Q: The target is a DUF4625 domain-containing protein from Flavobacteriaceae: MKASQTINNLKPKTYLSIITLFITFLFITSCSKKDDSNNCIEHTISECNEDSTKVNIRITNISDNVFCNVVLIDMNCGIIEQNQSSCYRAFESGYNYSFIELEIDGNTYTIQPIDFVGETPLENGYYTYQINTNDSNQQYEKLTLTFVED

The starting design is a 94-residue minibinder: MAEIENGILYFTDTSEEYGLTFYAAVDLATGRSRAYARPTGSPAPVEPLEFTATALDDGKPYPDEVELTFKVDGEEVLKRRIDVADDDVRVIDR

This is the structural model for those sequences.
């Protein structure tokens, strides 16, 4: 078994420099512990880049929990409060589920697809992933996704 | 960390040396898998050159151990052995 990811001749030191800078930034943000008015440690949020010629996806939090550091595919959606939605973000292609990772009360929970074999790509349009939680405390079991065509 | 849900091995770990967080999902019955790596705390993944999940065959229809290898630009940046026998999933310190 193997992953079919390809790196386009990126130099290791450039790769390491980006990682080192990010680690240093995280170390510096440890001072944010004194500002506990927000239970989420925020990272750079990806732009709301809605594009009617692409697949636009947003996340709606239908759970009883605040979602922190919400990652949708390769974009940071930030904090999503109970019963709130992120903005739409445009992707070249999409499916009725995708990689999602988020934090609840400092714990990380993840939806990770293996592949999309046999799945039909979404047409260009607008879609919502409604994310709920169950009673599990397992990283890969707690999140549930309901797909909605908008 | 490692866990199994519906026959899928899910794995994540962080390398402080490389500043990367690794993810893998492996279907233990079929061997279909997906993996990627991110700079730790970044949503934008980098592409590893190669991921391999190897079942350590002991003559059973379900593997007892799986070895996960992550390589970036020809360099092995993470290797882990996961005990997947029964429902007692754990990373083996090798």
């Amino acid at each position: 078994m193997k992953a079919s990811q390809t790196i386009n001749n990126l130099k290791p030191k450039t790769y390491l420099s980006i990682i080192t800078l990010f680690i240093t930034f995280l170390f510096i943000t440890s001072c944010s512990k004194k500002d506990d008015s927000n239970n989420c440690i925020e990272h750079t949020i990806s732009e709301c880049n809605e594009d009617s010629t692409k697949v636009n996806i947003r996340i709606t939090n239908i759970s009883d929990n605040v979602f922190c550091n919400v990652v949708l595919i390769d974009m940071n959606c930030g904090i999503i409060e109970q019963n709130q939605s992120s903005c739409y973000r445009a992707f070249e292609s999409g499916y009725n589920y995708s990689f999602i990772e988020l934090e609840i009360d400092g714990n990380t929970y993840t939806i990770q697809p293996i592949d999309f074999v046999g799945e039909t790509p979404l047409e260009n349009g607008y879609y919502t992933y409604q994310i709920n939680t169950n009673d599990s405390n397992q990283q890969y079991e707690k999140l549930t996704l309901t797909f909605v065509e908008d | 960390m490692a866990e199994i849900e519906n026959g899928i091995l899910y794995f994540t770990d962080t390398s402080e040396e490389y500043g990367l967080t690794f993810y893998a999902a492996v279907d233990l019955a079929t061997g279909r898998s997906r993996a990627y790596a991110r700079p730790t705390g970044s949503p934008a993944p980098v592409e590893p050159l190669e991921f391999t999940a190897t079942a350590l065959d002991d003559g059973k229809p379900y593997p007892d151990e799986v070895e996960l290898t992550f390589k970036v630009d020809g360099e092995e940046v993470l290797k882990r052995r996961i005990d997947v026998a029964d429902d007692d999933v754990r990373v083996i310190d090798r």

Where do they meet?

A: Binder strands 1 and 2 meet the target loop around Y140. Strands 3 and 4 cover target F99, E101 and the loop from Q112 to D115, while a binder loop rests against target V71, D74 and M75. All structures and outcomes here are computed predictions, not measurements. Each trial is compared with the parent sequence, the best design so far.

Q: Good or bad for binding: A to R at binder position 44?

A: Good, by a large predicted margin. This loop alanine only grazes target D74, whereas the long, positive arginine forms a salt bridge with it as the pose shifts. That charge pairing probably explains the gain, and the swap is kept.

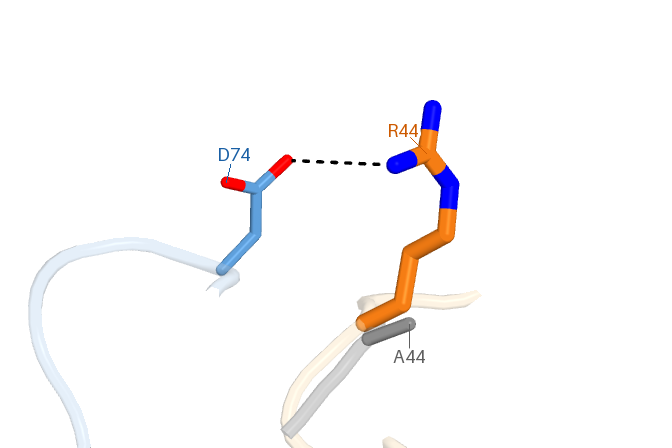
A to R at position 44, with the old side chain gray, the new one orange and target D74 blue. Only one of the repeated predictions is pictured each time, with dashes for its possible hydrogen bonds; the text goes by what most predictions agree on, which may be fewer bonds.

Q: What happens to binding with P to S at position 43?

A: It likely goes down, so proline stays. In this loop, proline lies against target V71, D74 and M75. Serine, in a shifted pose, touches V71, M75 and N76 and hydrogen-bonds to the backbone of D74 and N76, while binder F11 gains a backbone hydrogen bond to target Y140. These bonds apparently cannot make up for proline's rigid ring.

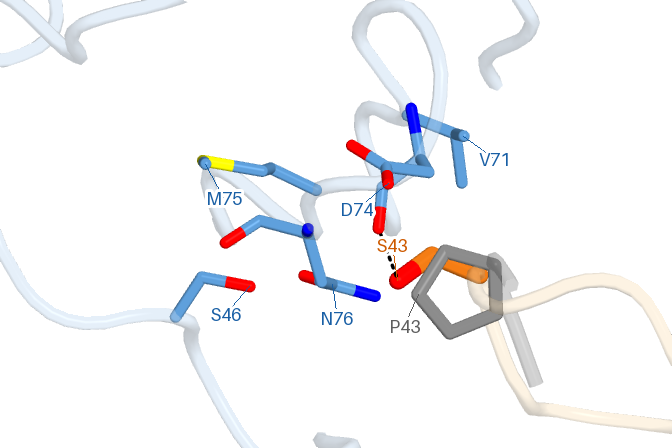
P to S at position 43, with target V71, D74, M75 and N76.

Q: Does binding get worse or better with A to V at position 35?

A: Much worse, most likely. This strand 4 alanine has only marginal contact with target Q112, and the valine variant cannot be placed reliably. A branched side chain may not fit, but the contacts leave the cause open.

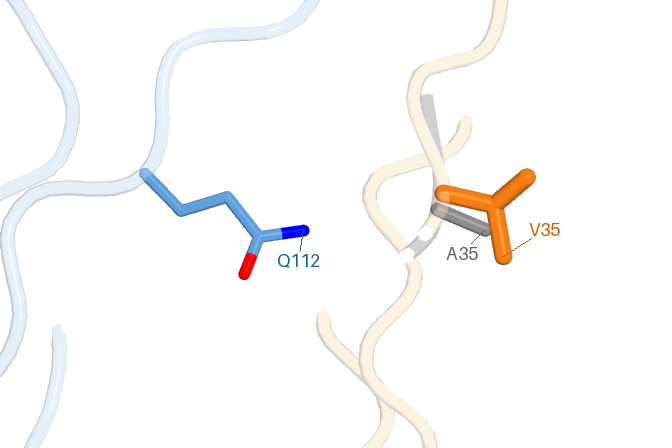
A to V at position 35, with target Q112.

Q: Is A to P at position 24 worse for binding than the parent sequence?

A: Yes, it is predicted to be far worse. The alanine, in strand 3, just brushes target Q112, and with proline no dependable pose emerges. Proline lacks a backbone amide hydrogen and may disrupt the sheet.

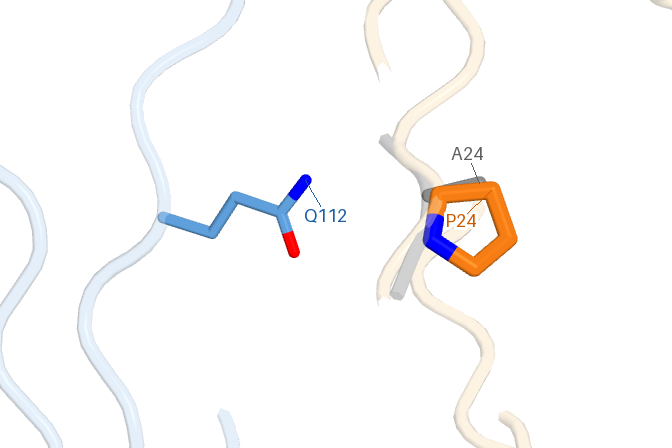
A to P at position 24, overlaid on the parent's pose, with target Q112.

Q: Is binding lost with Y to W at position 10?

A: Yes, predicted binding declines sharply. The strand 2 tyrosine rests against target Y140, while the tryptophan variant has no clear placement. The larger ring may be the wrong shape for this spot.

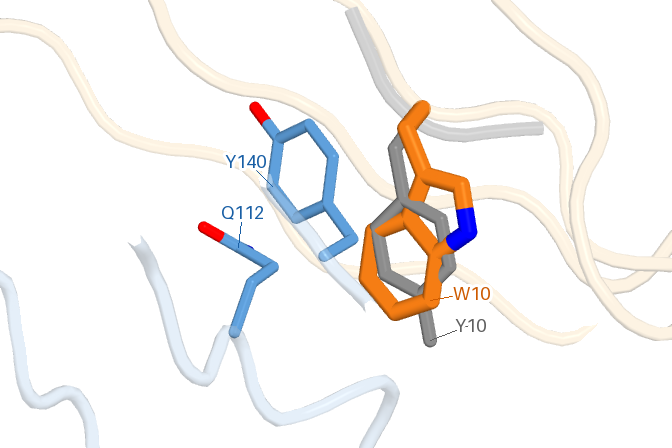
Y to W at position 10, with target Q112 and Y140.

Q: Claim: E to K at position 3 leaves binding about equal to the parent sequence's. True or false?

A: False; the variant is predicted to bind far worse. The strand 1 glutamate lies against target Q138 and Y140 and hydrogen-bonds to the backbone of Q139 and Y140. Lysine leaves the pose uncertain, plausibly because its side chain cannot accept those bonds.

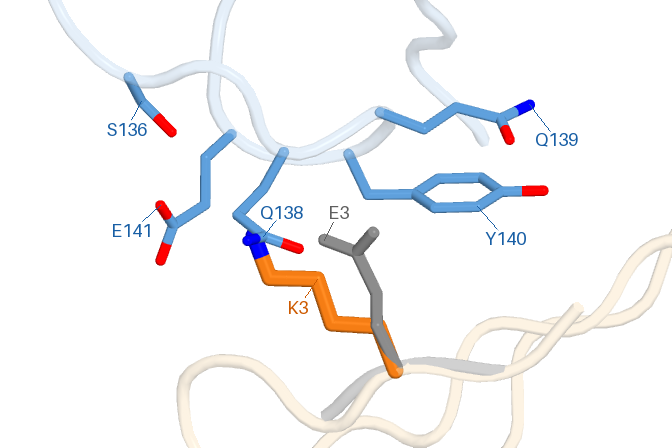
E to K at position 3, overlaid on the parent's pose, with target Q138, Q139, Y140 and E141.

Q: Good or bad for binding: A to T at position 24?

A: Very bad, by the prediction. Alanine's faint contact with target Q112 again gives way to an unresolved pose. Threonine usually suits strands, so its failure alongside proline suggests that this position needs a small side chain. The parent sequence still carries only the swap at 44.

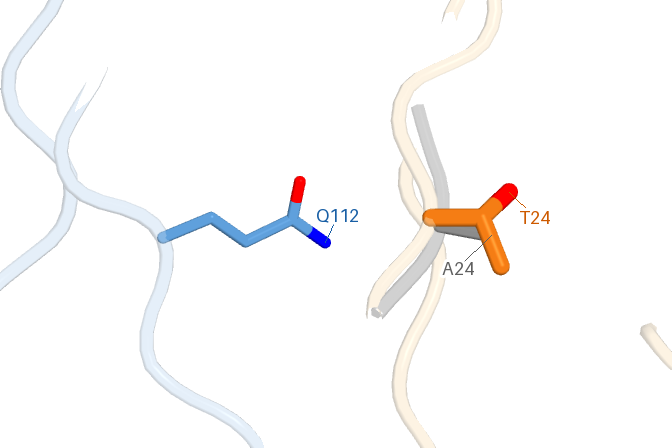
A to T at position 24, overlaid on the parent's pose, with target Q112.

Q: What happens to binding with E to V at position 5?

A: It likely goes up. This strand 1 glutamate sits against target E141, bringing negative charges together. Valine keeps the contact in a shifted pose and presumably relieves the repulsion. The swap joins the parent sequence.

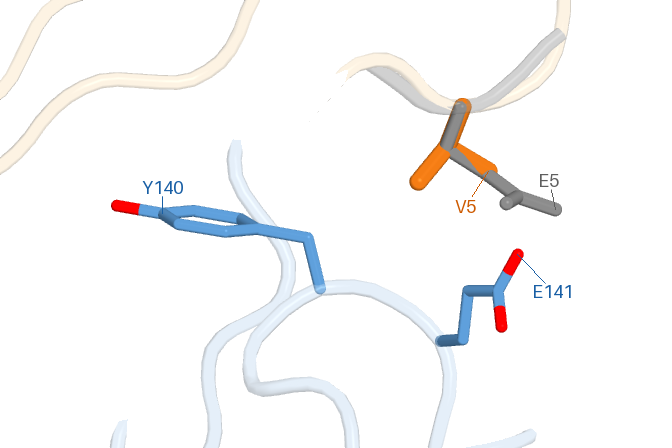
E to V at position 5, with target Y140 and E141.

Q: Does binding get worse or better with P to N at position 43?

A: Far worse, most likely. Asparagine keeps target V71 and D74 but loses M75, and the pose shifts, bringing binder R32 against target V117. Both polar replacements fall short, suggesting that this patch prefers proline's stiff, nonpolar ring.

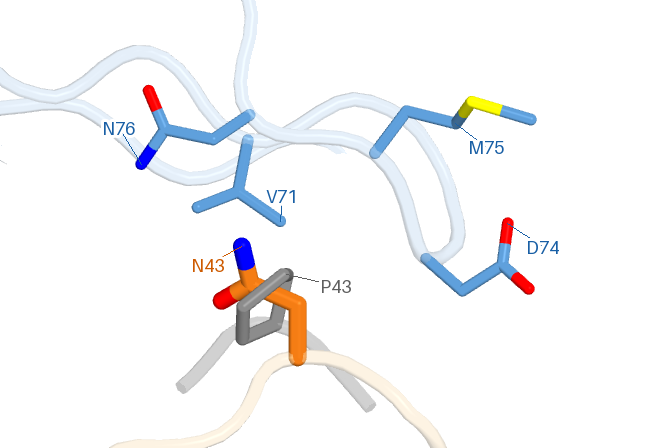
P to N at position 43, with target V71, D74, M75 and N76.

Q: Is Y to M at position 10 worse for binding than the parent sequence?

A: Yes, it is computed to be much worse. With flexible methionine replacing the ring that meets target Y140, no trustworthy pose appears. Since tryptophan also fails, tyrosine's particular shape or its hydroxyl probably matters.

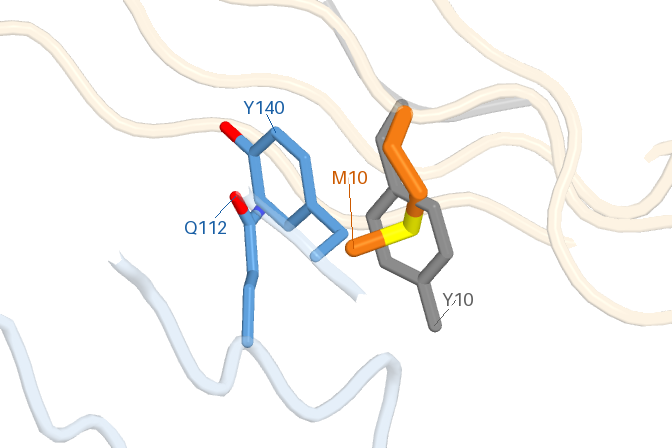
Y to M at position 10, overlaid on the parent's pose, with target Q112 and Y140.

Q: Is binding lost with Y to E at position 23?

A: Yes, modelled binding falls steeply. The strand 3 tyrosine presses against target F99 and E101 and hydrogen-bonds to E101. Glutamate loses these contacts and puts a negative charge near E101, and the binder adopts a different pose. Lost packing and repulsion probably both contribute.

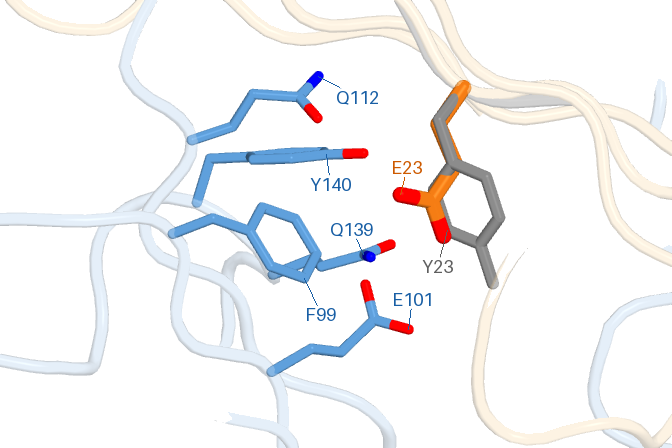
Y to E at position 23, the parent overlaid on the new pose, with target F99 and E101.

Q: Claim: V to F at position 26 plus R to S at position 34 leaves binding about equal. True or false?

A: False; the variant is predicted to bind better, and both swaps are kept. Position 26, in strand 3, hardly reaches target I114 with either residue. At 34, in strand 4, serine retains arginine's packing against I114 and its backbone hydrogen bond to target Q112. As the pose shifts, it trades a bond to the I114 backbone for bonds to Q112 and the backbone of target P113. A short hydroxyl may suit this loop, but neither swap is tested alone, so neither can take the credit.

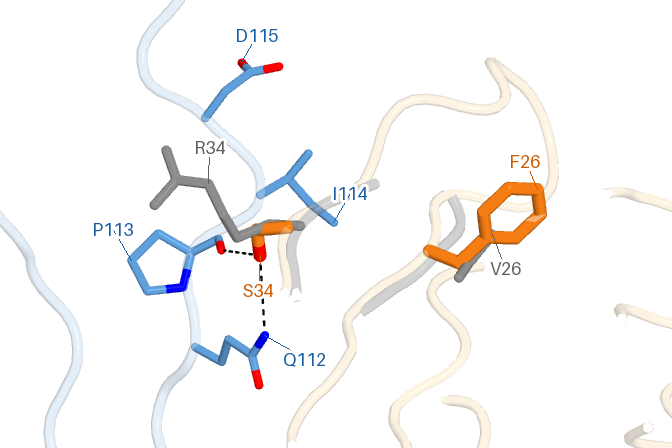
V to F at position 26 and R to S at position 34, with target Q112, P113, I114 and D115.

Q: Does binding get worse or better with V to I at position 5 plus S to Q at position 34?

A: Worse, most likely. Isoleucine touches target Y140 and E141, as valine now does. Glutamine keeps the backbone bond to target Q112 and the contact with I114, but loses serine's other bonds to Q112 and P113. Binder E3 also loses its packing against target Y140, and binder P43 against target N76. The missing hydrogen bonds may be responsible, though the swaps' effects cannot be separated.

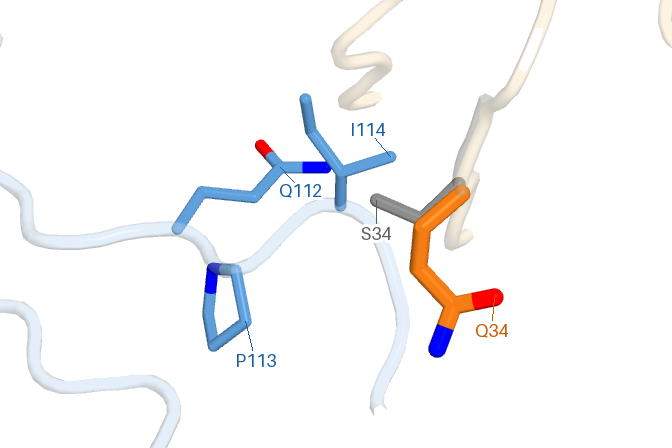
S to Q at position 34, with target Q112, P113 and I114.

Q: Is S to F at position 33 worse for binding than the parent sequence?

A: Yes, it is expected to be far worse. The strand 4 serine only skims target I114. Phenylalanine, in a different pose, meets target Q5 and I7, outside the original site, with a backbone hydrogen bond to Q5. Its bulk may be incompatible with the earlier arrangement.

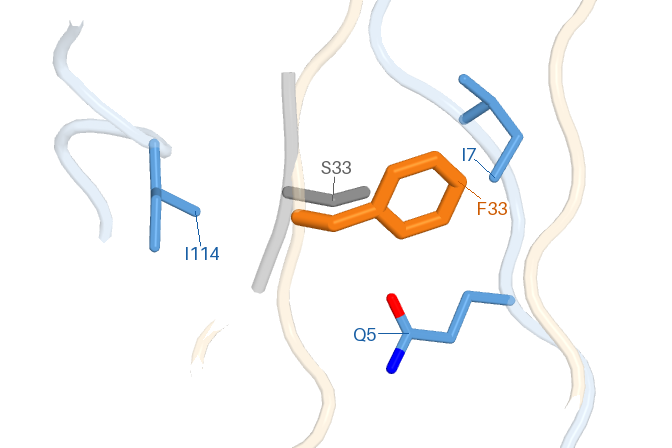
S to F at position 33, the parent overlaid on the new pose, with target Q5, I7 and I114.

Q: Is binding lost with D to N at position 27?

A: No, it is predicted to be preserved. Both residues, in strand 3, scarcely contact target I114, so the charge seems unimportant here. Binder P43 loses its contact with target N76 at no evident cost. Without a gain, the parent sequence stands.

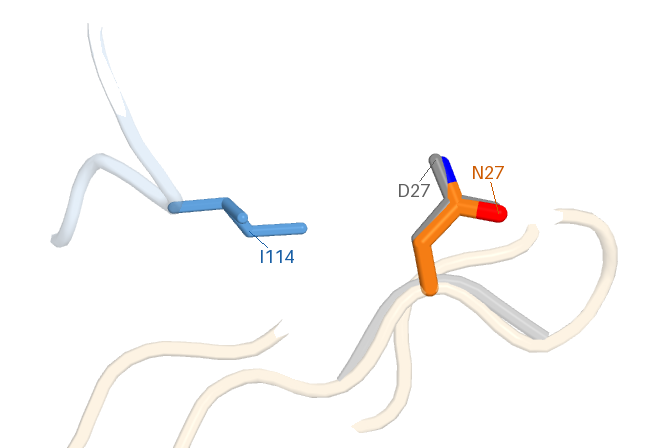
D to N at position 27, with target I114.

Q: Is binding about equal to the parent sequence's with R to S at position 32?

A: No, the variant is predicted to bind worse. The strand 4 arginine forms a salt bridge with target D115, while the short, neutral serine hardly reaches I114 or D115. Binder S34 also loses its backbone bond to target Q112. The charge pair probably helps hold this strand against the loop, and arginine stays.

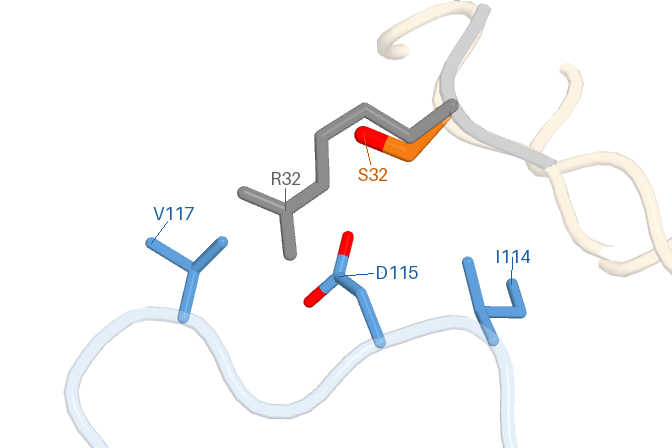
R to S at position 32, with target I114, D115 and V117.

Q: Which design is best overall?

A: It combines E to V at position 5, V to F at 26, R to S at 34 and A to R at 44. It is predicted to bind far better than the start, with a confidently modelled interface: MAEIVNGILYFTDTSEEYGLTFYAAFDLATGRSSAYARPTGSPRPVEPLEFTATALDDGKPYPDEVELTFKVDGEEVLKRRIDVADDDVRVIDR

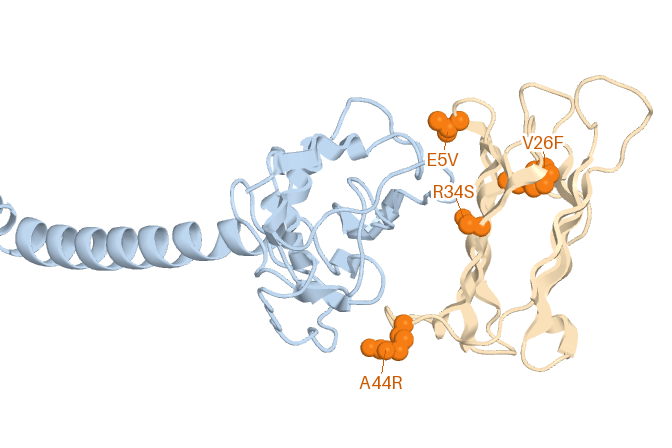
The final complex, with the target pale blue, the binder pale orange and the changed side chains as orange spheres.

Q: What does this target want from a binder?

A: The predictions favor positive side chains facing its acidic residues: binder R32 at target D115 and, in the final model, binder R38 at target E101. Arginine at 44 brings a large predicted gain, although its bridge to target D74 is not among the final contacts.

They also favor tyrosine at 10 against target Y140, tyrosine at 23 against target F99 and E101, glutamate at 3 to bond with the target backbone, and proline at 43 against target V71 and M75. Uncharged valine suits position 5, and serine at 34 is favored together with phenylalanine at 26.

They disfavor acidic residues at binder positions 5 and 23, lysine at 3, polar replacements at 43, and the larger side chains tried at 24, 33 and 35, where small residues seem to matter despite hardly touching the target.